# A nanobody against a response regulatory domain from Ignavibacteria

The surface covered by this nanobody lay on a response regulatory domain-containing protein from Ignavibacteria. It combined loops with neighbouring helices and presented aliphatic side chains and tyrosines among charged, mostly acidic, residues.

Target sequence: MKVLIADDNKNVRELIKKILLNAQMKVELLEAIDGEDAISIFQKKRPDLVLMDIVMTPIDGLVATRKIISMNPQAKIIIVSQYPEEEYKREAFACGAIEYFNKENLSAIPSIIKKYIQTQ

Starting nanobody: QVQLQESGGGLVQPGGSLRLSCAASGTSVRYRLLGWYRQAPGKERELVASILSDGYTIYAESVEGRFTISRDNVKNTLYLQMNSLKPEDTAMYYCRDPHSNSWGQGTQVTVSS

Computed backbone of the complex, before any changes:
Amino acid sequence: MKVLIADDNKNVRELIKKILLNAQMKVELLEAIDGEDAISIFQKKRPDLVLMDIVMTPIDGLVATRKIISMNPQAKIIIVSQYPEEEYKREAFACGAIEYFNKENLSAIPSIIKKYIQTQ
Amino acid sequence: QVQLQESGGGLVQPGGSLRLSCAASGTSVRYRLLGWYRQAPGKERELVASILSDGYTIYAESVEGRFTISRDNVKNTLYLQMNSLKPEDTAMYYCRDPHSNSWGQGTQVTVSS
């Protein structure tokens, strides 16, 4: 099972990886540093789940979400954002995301992965 | 220091048009997720329109076909063209740049007969 973490902040990517390791999740972790990188890695590796930040340059996470969903309508993309749900949740779902998740609650990521990607 | 300054609001009759501007300084409007939001008295702030970093646009259902979001990279300005205005469009309109976590101060739009 492959999970792509797309965020331009290395500290956020490392924290998510540490949380998954501490929860003893058996996942292959892929990393992207912006929306263009996320699209490219998705095409090559076809991850089972994408954790996608919104605010990245030059390609934001909503553009990346929309393009990945266009290539694979069954792609599972969770927006992971520092902004409250009332700000960007509507746009996220319009682009094809399946969930919107606030970075304040990163410790819940293992539960979210289990909800959408049940492998065992 | 990023600053966003809205202008172009005012009082207009139903069926009228306004164009809102959001002049950006300390940042670029190019390659950014930008948006217009509005808040009527006693109501929650709501999305009006977004323009994604690649130019794709998203509109609230209530304004689709009547409003158009755009940007001018030379003038470093975000626009909202509002046509066929209705009383329910009355609100304070805000420009949003999440890249700098910035909101403008707002411009009032009032649609009244």

All structures and changes in binding described here were predicted by computation, not observed in experiments. Residues are numbered sequentially along each chain, without an antibody numbering scheme.

At the outset, the nanobody's CDR1 placed L33 against target L62 and Y88. In CDR2, S53 hydrogen-bonded to target P58 and D60, while D54 formed a salt bridge with target R66. CDR3 laid P98 and H99 on target V55 and paired R96 with target E87. Each mutant was made from, and compared with, the best design up to that point, called the parent. Only mutants that improved on the parent were carried forward.

## S50D+D54Q

For the S50D+D54Q mutant, the predicted strength of binding shrank greatly. Binder S50 had hydrogen-bonded to target E91, and D54 had met target V63 and R66. The mutant could not be docked reliably. An aspartate facing target E91 may have been repelled, but the two mutations were not separated in this parent.

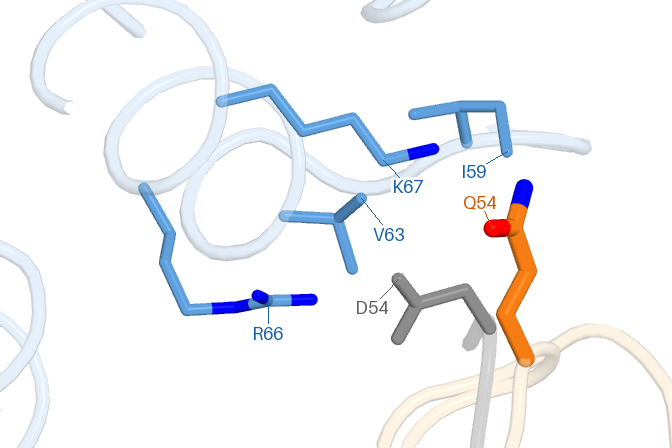
D54Q overlaid on the parent's pose near target I59, V63, R66 and K67, with the old side chain gray, the new one orange and target residues blue. Here and below, any dashes link polar atoms that lie close in one sampled model; only those that persist from model to model count as bonds in the text.

## H99F

The H99F mutation seemed to hurt badly in the model. The binder's histidine had rested on target V55, and with phenylalanine no convincing complex emerged. This loop perhaps suited the compact imidazole better than a larger, nonpolar ring.

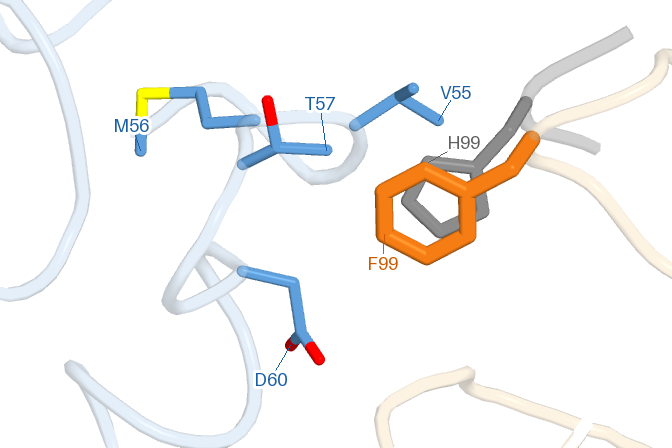
H99F beside target V55, M56, T57 and D60.

## D54Y+I58K

D54Y+I58K made predicted binding much weaker. In CDR2, it removed the acidic partner of target R66 and the isoleucine lying against target E91. Lysine might have complemented that glutamate, but no dependable structure remained to show which mutation did the damage.

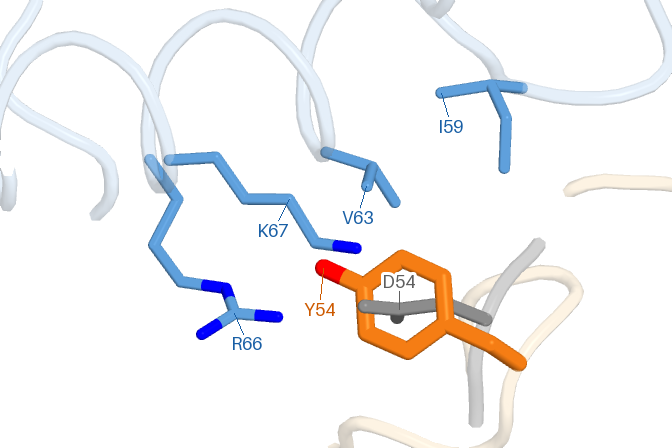
D54Y overlaid on the parent's pose near target I59, V63, R66 and K67.

## L33I+Y56K

For L33I+Y56K, computed binding strength grew, and this mutant became the parent. Binder I33 kept leucine's contact with target Y88 but exchanged target L62 for I54 and D60. In CDR2, Y56 had leaned on target R66, whereas K56 lay against target E91, a plausible match of opposite charges.

The whole nanobody also shifted, with framework Y37 leaving target E87 and E91 for E85, and framework L47 moving from target E91 to E85. The gain could have come from either mutation or from the new fit they produced together.

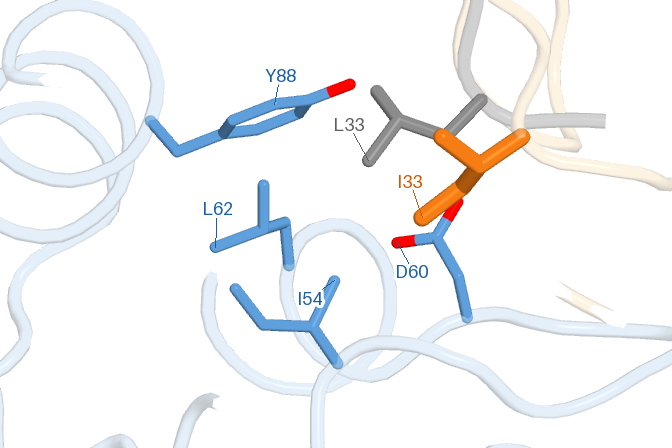
L33I among target I54, D60, L62 and Y88.

## D54L+R96V

The D54L+R96V pair appeared to harm modelled binding. Binder L54 still touched target V63 but could not form the salt bridge to target R66. Binder R96, by now only grazing target Y83, gave way to a valine with no lasting contact. Losing a polar interaction may have outweighed a new backbone hydrogen bond from binder Y31 to target T57.

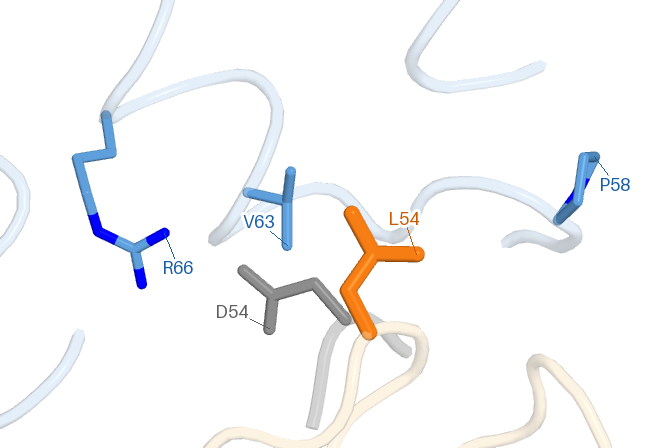
D54L near target P58, V63 and R66.

## K56D+I58E

K56D+I58E made computed binding far weaker, leaving no well-defined complex. Binder K56 had contacted target E91, and binder I58 had spanned target E87, Y88 and E91. Bringing two carboxylates to this acidic helix probably caused repulsion.

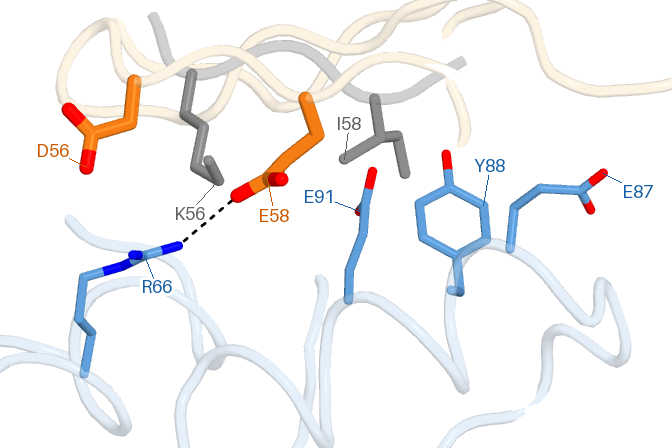
K56D and I58E with target R66, E87, Y88 and E91.

## D54F

For the D54F mutant, predicted affinity fell. Phenylalanine settled on target I59, giving up aspartate's contacts with target V63 and R66, while binder I33 gained target V55. As with leucine, hydrophobic contact seemed a poor substitute for a polar interaction at this position.

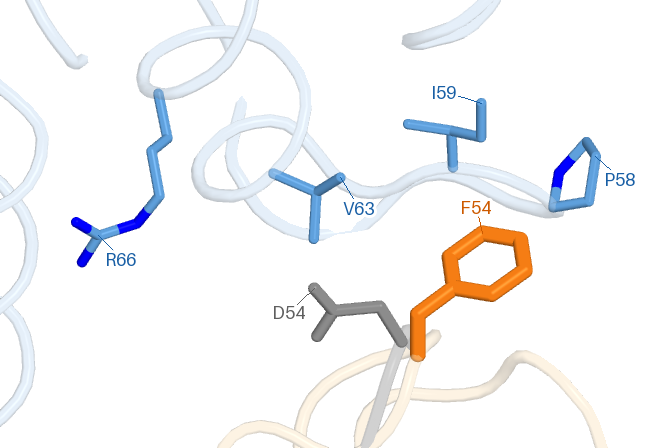
D54F near target P58, I59, V63 and R66.

## K56W+R96W

The K56W+R96W combination looked severely harmful in the prediction. It replaced the lysine facing target E91 and the arginine brushing target Y83, and no reliable binding mode was found. Bulky indoles, or the loss of positive charge opposite an acidic surface, could have been responsible.

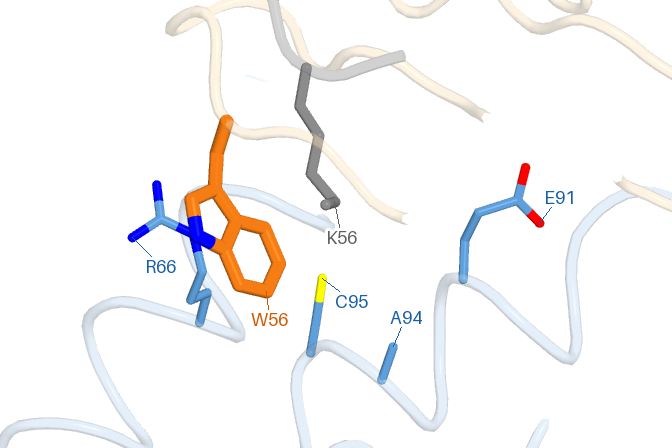
K56W near target R66, E91, A94 and C95.

## I33T+D54E

I33T+D54E made modelled binding much weaker. Threonine put a smaller, polar group where binder I33 had met target I54, D60 and Y88, while glutamate lengthened the acid facing target R66. Either might have spoiled the fit, but the structure was too uncertain to tell.

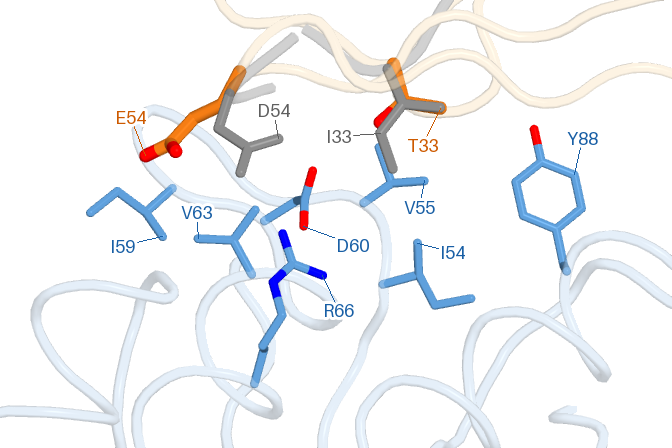
I33T and D54E with target I54, V55, I59, D60, V63, R66 and Y88.

## Y31H+S50D

For Y31H+S50D, expected binding strength rose, and both mutations passed into the parent. In CDR1, H31 preserved tyrosine's packing against target P58 and added a backbone hydrogen bond to target T57. Binder D50, like the serine before it, touched and hydrogen-bonded to target Y88.

Elsewhere, binder I33 reached target V55, and hydrogen bonds formed from binder H99 to target D8 and from the backbone of framework E61 to target E87. Framework Y37 and L47 released target E85 and E87, respectively.

S50D had earlier been part of a damaging pair, when position 50 faced target E91. Since the shift it had faced a tyrosine, whose hydroxyl can donate a hydrogen bond to a carboxylate. That may explain the difference, although the accompanying mutation differed too.

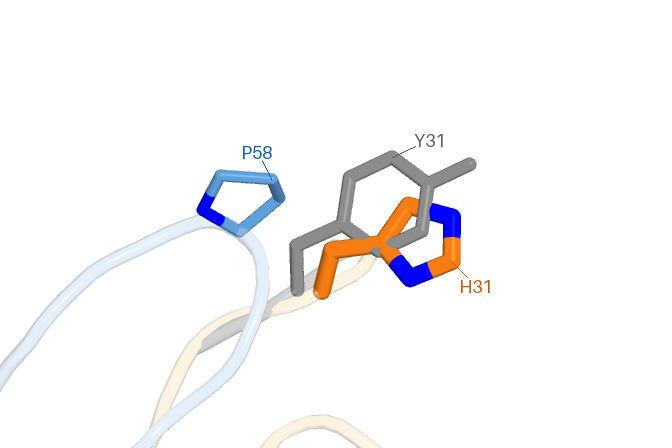
Y31H beside target P58.

## D50Y

The D50Y mutation seemed to hurt predicted binding severely. The binder's aspartate had hydrogen-bonded to target Y88, whereas the mutant had no trustworthy placement. A site that had accommodated serine and aspartate probably lacked room for an aromatic ring.

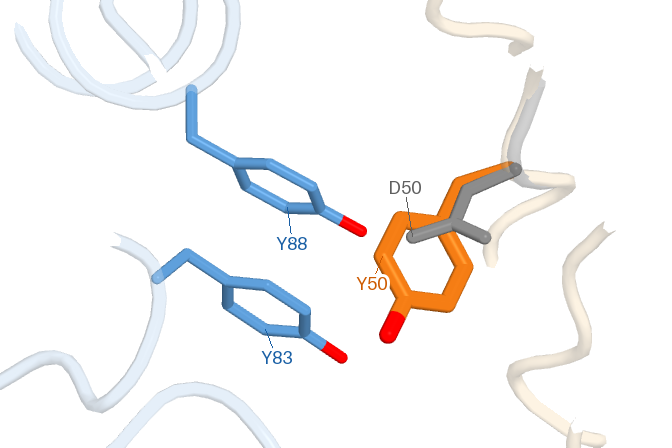
D50Y overlaid on the parent's pose near target Y83 and Y88.

## L52S

L52S made computed binding far weaker. Binder L52 had only skimmed target D60, L62 and Y88, yet serine left the complex ill defined. Such light contacts did not explain the loss, and leucine may instead have supported the shape of CDR2.

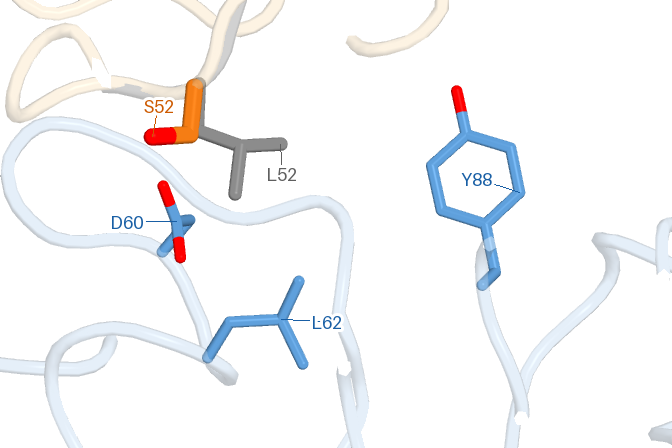
L52S near target D60, L62 and Y88.

## L52I+H99N

For L52I+H99N, modelled affinity dropped steeply. Binder I52 packed against target L62, which leucine had merely brushed. Binder N99 retained target V55 but lost histidine's contact with target T57 and its hydrogen bond to target D8. The framework reverted to earlier contacts, and binder I33 slipped off target V55. Poorer coverage of that loop was a plausible cause, though neither mutation was tested alone.

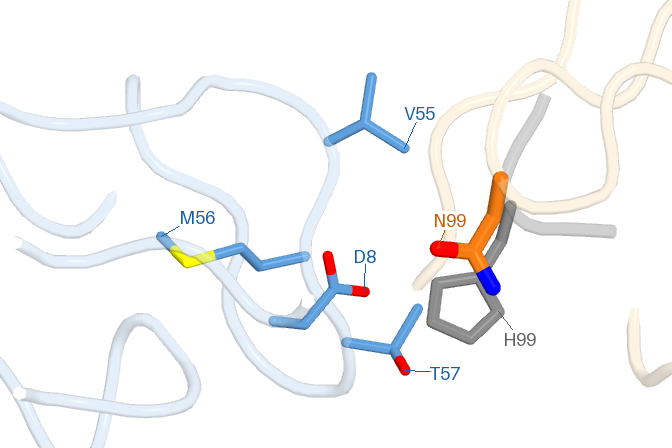
H99N with target D8, V55, M56 and T57.

## H99V

The H99V mutation appeared highly damaging to predicted binding. Valine still touched target V55 and T57 but could not hydrogen-bond to target D8. In addition, binder H31 lost its packing against target P58, and binder I33 lost target I54 and V55. Histidine's shape may therefore have helped seat CDR1 as well as CDR3.

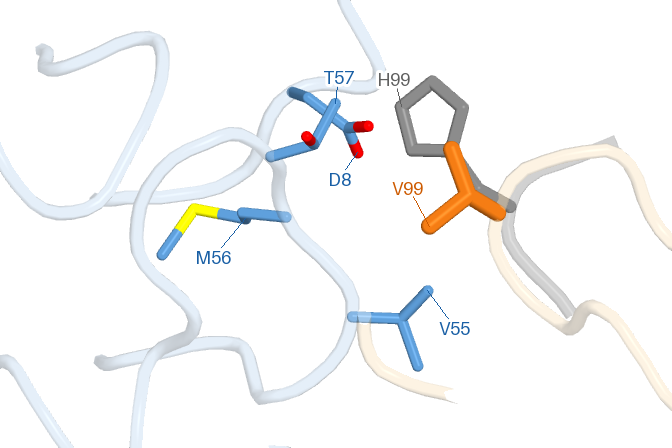
H99V with target D8, V55, M56 and T57.

## D54Q

D54Q made predicted binding stronger, and the mutant became the parent. Binder D54 had paired with target R66 but also sat close to the like charge of target D60. Neutral glutamine gave up the salt bridge, kept target V63 and hydrogen-bonded to the backbone of target P58. Nearby, binder L52 closed onto target Y88, and binder S53 gained contacts with target P58 and I59.

Glutamine probably relieved repulsion while still supplying a polar interaction, which leucine and phenylalanine could not. Its earlier failure had come alongside S50D, before the nanobody shifted. Binder H99 also lost its hydrogen bond to target D8, suggesting that this bond was not histidine's main contribution.

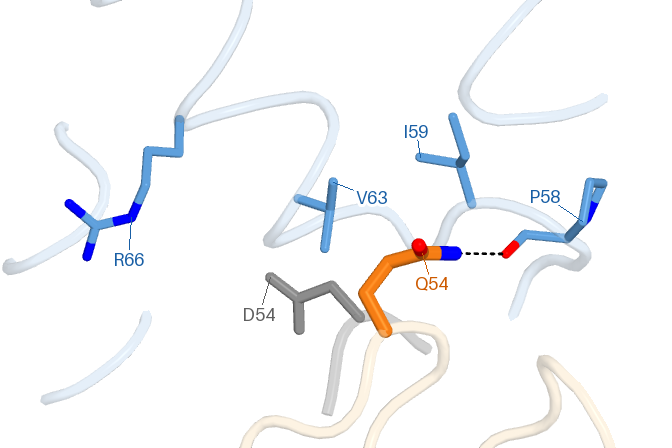
D54Q near target P58, I59, V63 and R66.

## H31K+R96Q

For H31K+R96Q, computed binding strength declined sharply. Binder H31 had engaged target T57 and P58, and binder R96 had by now found a hydrogen bond to target Q82. Losing the ring against the proline or the reach of arginine could have mattered, but no credible complex was available to distinguish them.

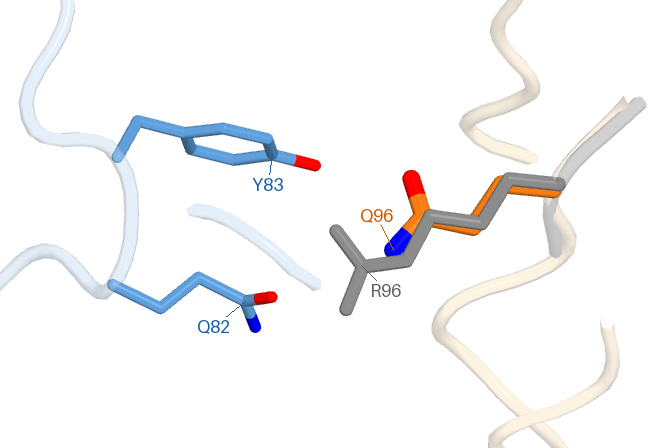
R96Q overlaid on the parent's pose near target Q82 and Y83.

## I58R+R96Q

The I58R+R96Q pair seemed very harmful in the model, and its docking was uncertain. Although arginine offered a charge complementary to target E87 and E91, it may have lacked the compact fit of binder I58 against them and target Y88. R96Q, which altered the partner of target Q82, could equally have explained both this loss and the preceding one.

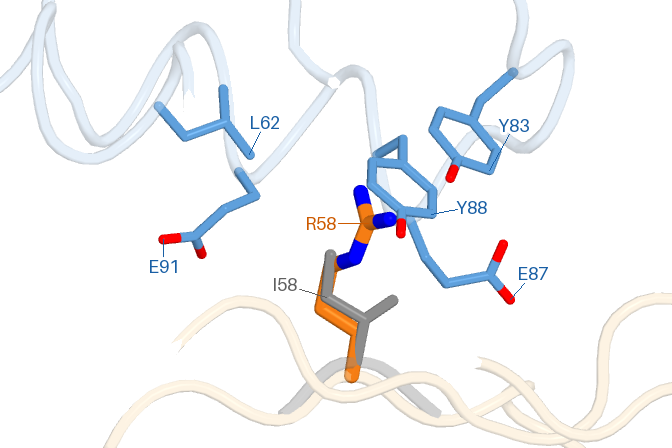
I58R overlaid on the parent's pose near target L62, Y83, E87, Y88 and E91.

## S53H+R96S

S53H+R96S made expected binding much weaker, with no settled arrangement of the two proteins. Binder S53 had hydrogen-bonded to the target backbone at P58 and D60 and to the D60 side chain. Histidine was probably too large for that niche, though shortening binder R96 may also have cost the bond to target Q82.

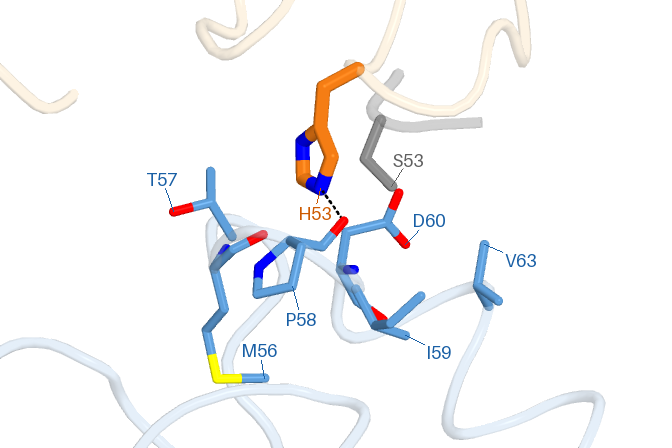
S53H among target M56, T57, P58, I59, D60 and V63.

## I33Y+R96H

For I33Y+R96H, predicted affinity shrank greatly. Binder I33 had nestled against target I54, V55 and D60, where tyrosine may have been crowded, and histidine might not have reached target Q82 as arginine had. Without a reliable structure, neither explanation could be singled out.

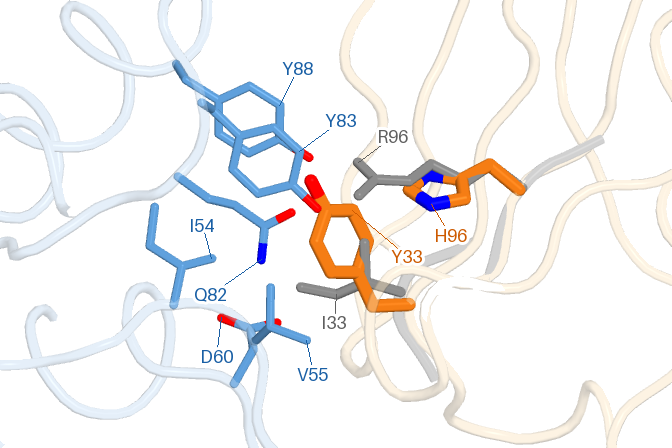
I33Y and R96H overlaid on the parent's pose near target I54, V55, D60, Q82, Y83 and Y88.

## Y31H+L33I+S50D+D54Q+Y56K

The best design overall combined L33I+Y56K, Y31H+S50D and D54Q. It was predicted to bind far better than the starting nanobody, and its interface was modelled with confidence.

Final nanobody: QVQLQESGGGLVQPGGSLRLSCAASGTSVRHRILGWYRQAPGKERELVADILSQGKTIYAESVEGRFTISRDNVKNTLYLQMNSLKPEDTAMYYCRDPHSNSWGQGTQVTVSS

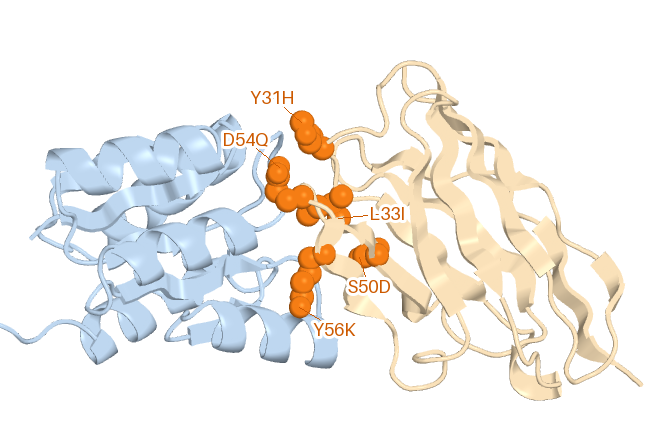
The final complex, with the target pale blue, the binder pale orange and side chains that differ from the start as orange spheres.

## What the predictions favored

Along the target loop from I54 to D60, the predictions favored close packing and hydrogen bonds. The binder supplied these through histidine at 31, a branched aliphatic side chain at 33, a small hydroxyl at 53, a neutral amide at 54, and proline and histidine at 98 and 99. Against the target helix bearing E87, Y88 and E91, they favored a small hydrogen-bonding residue at binder position 50, leucine at 52, a positive charge at 56 and isoleucine at 58. Single mutations supported the preferences at 50, 52, 54 and 99, while the others rested on paired mutations or contacts alone.

The predictions disfavored aromatic bulk at binder positions 50 and 54, serine at 52, and phenylalanine or valine at 99. Paired mutations also argued against rings at 33 or 53, charge at 58, and acids facing the target's glutamates. Every mutant that replaced binder R96 fared worse, so keeping arginine was the cautious choice, although its own contribution was never isolated.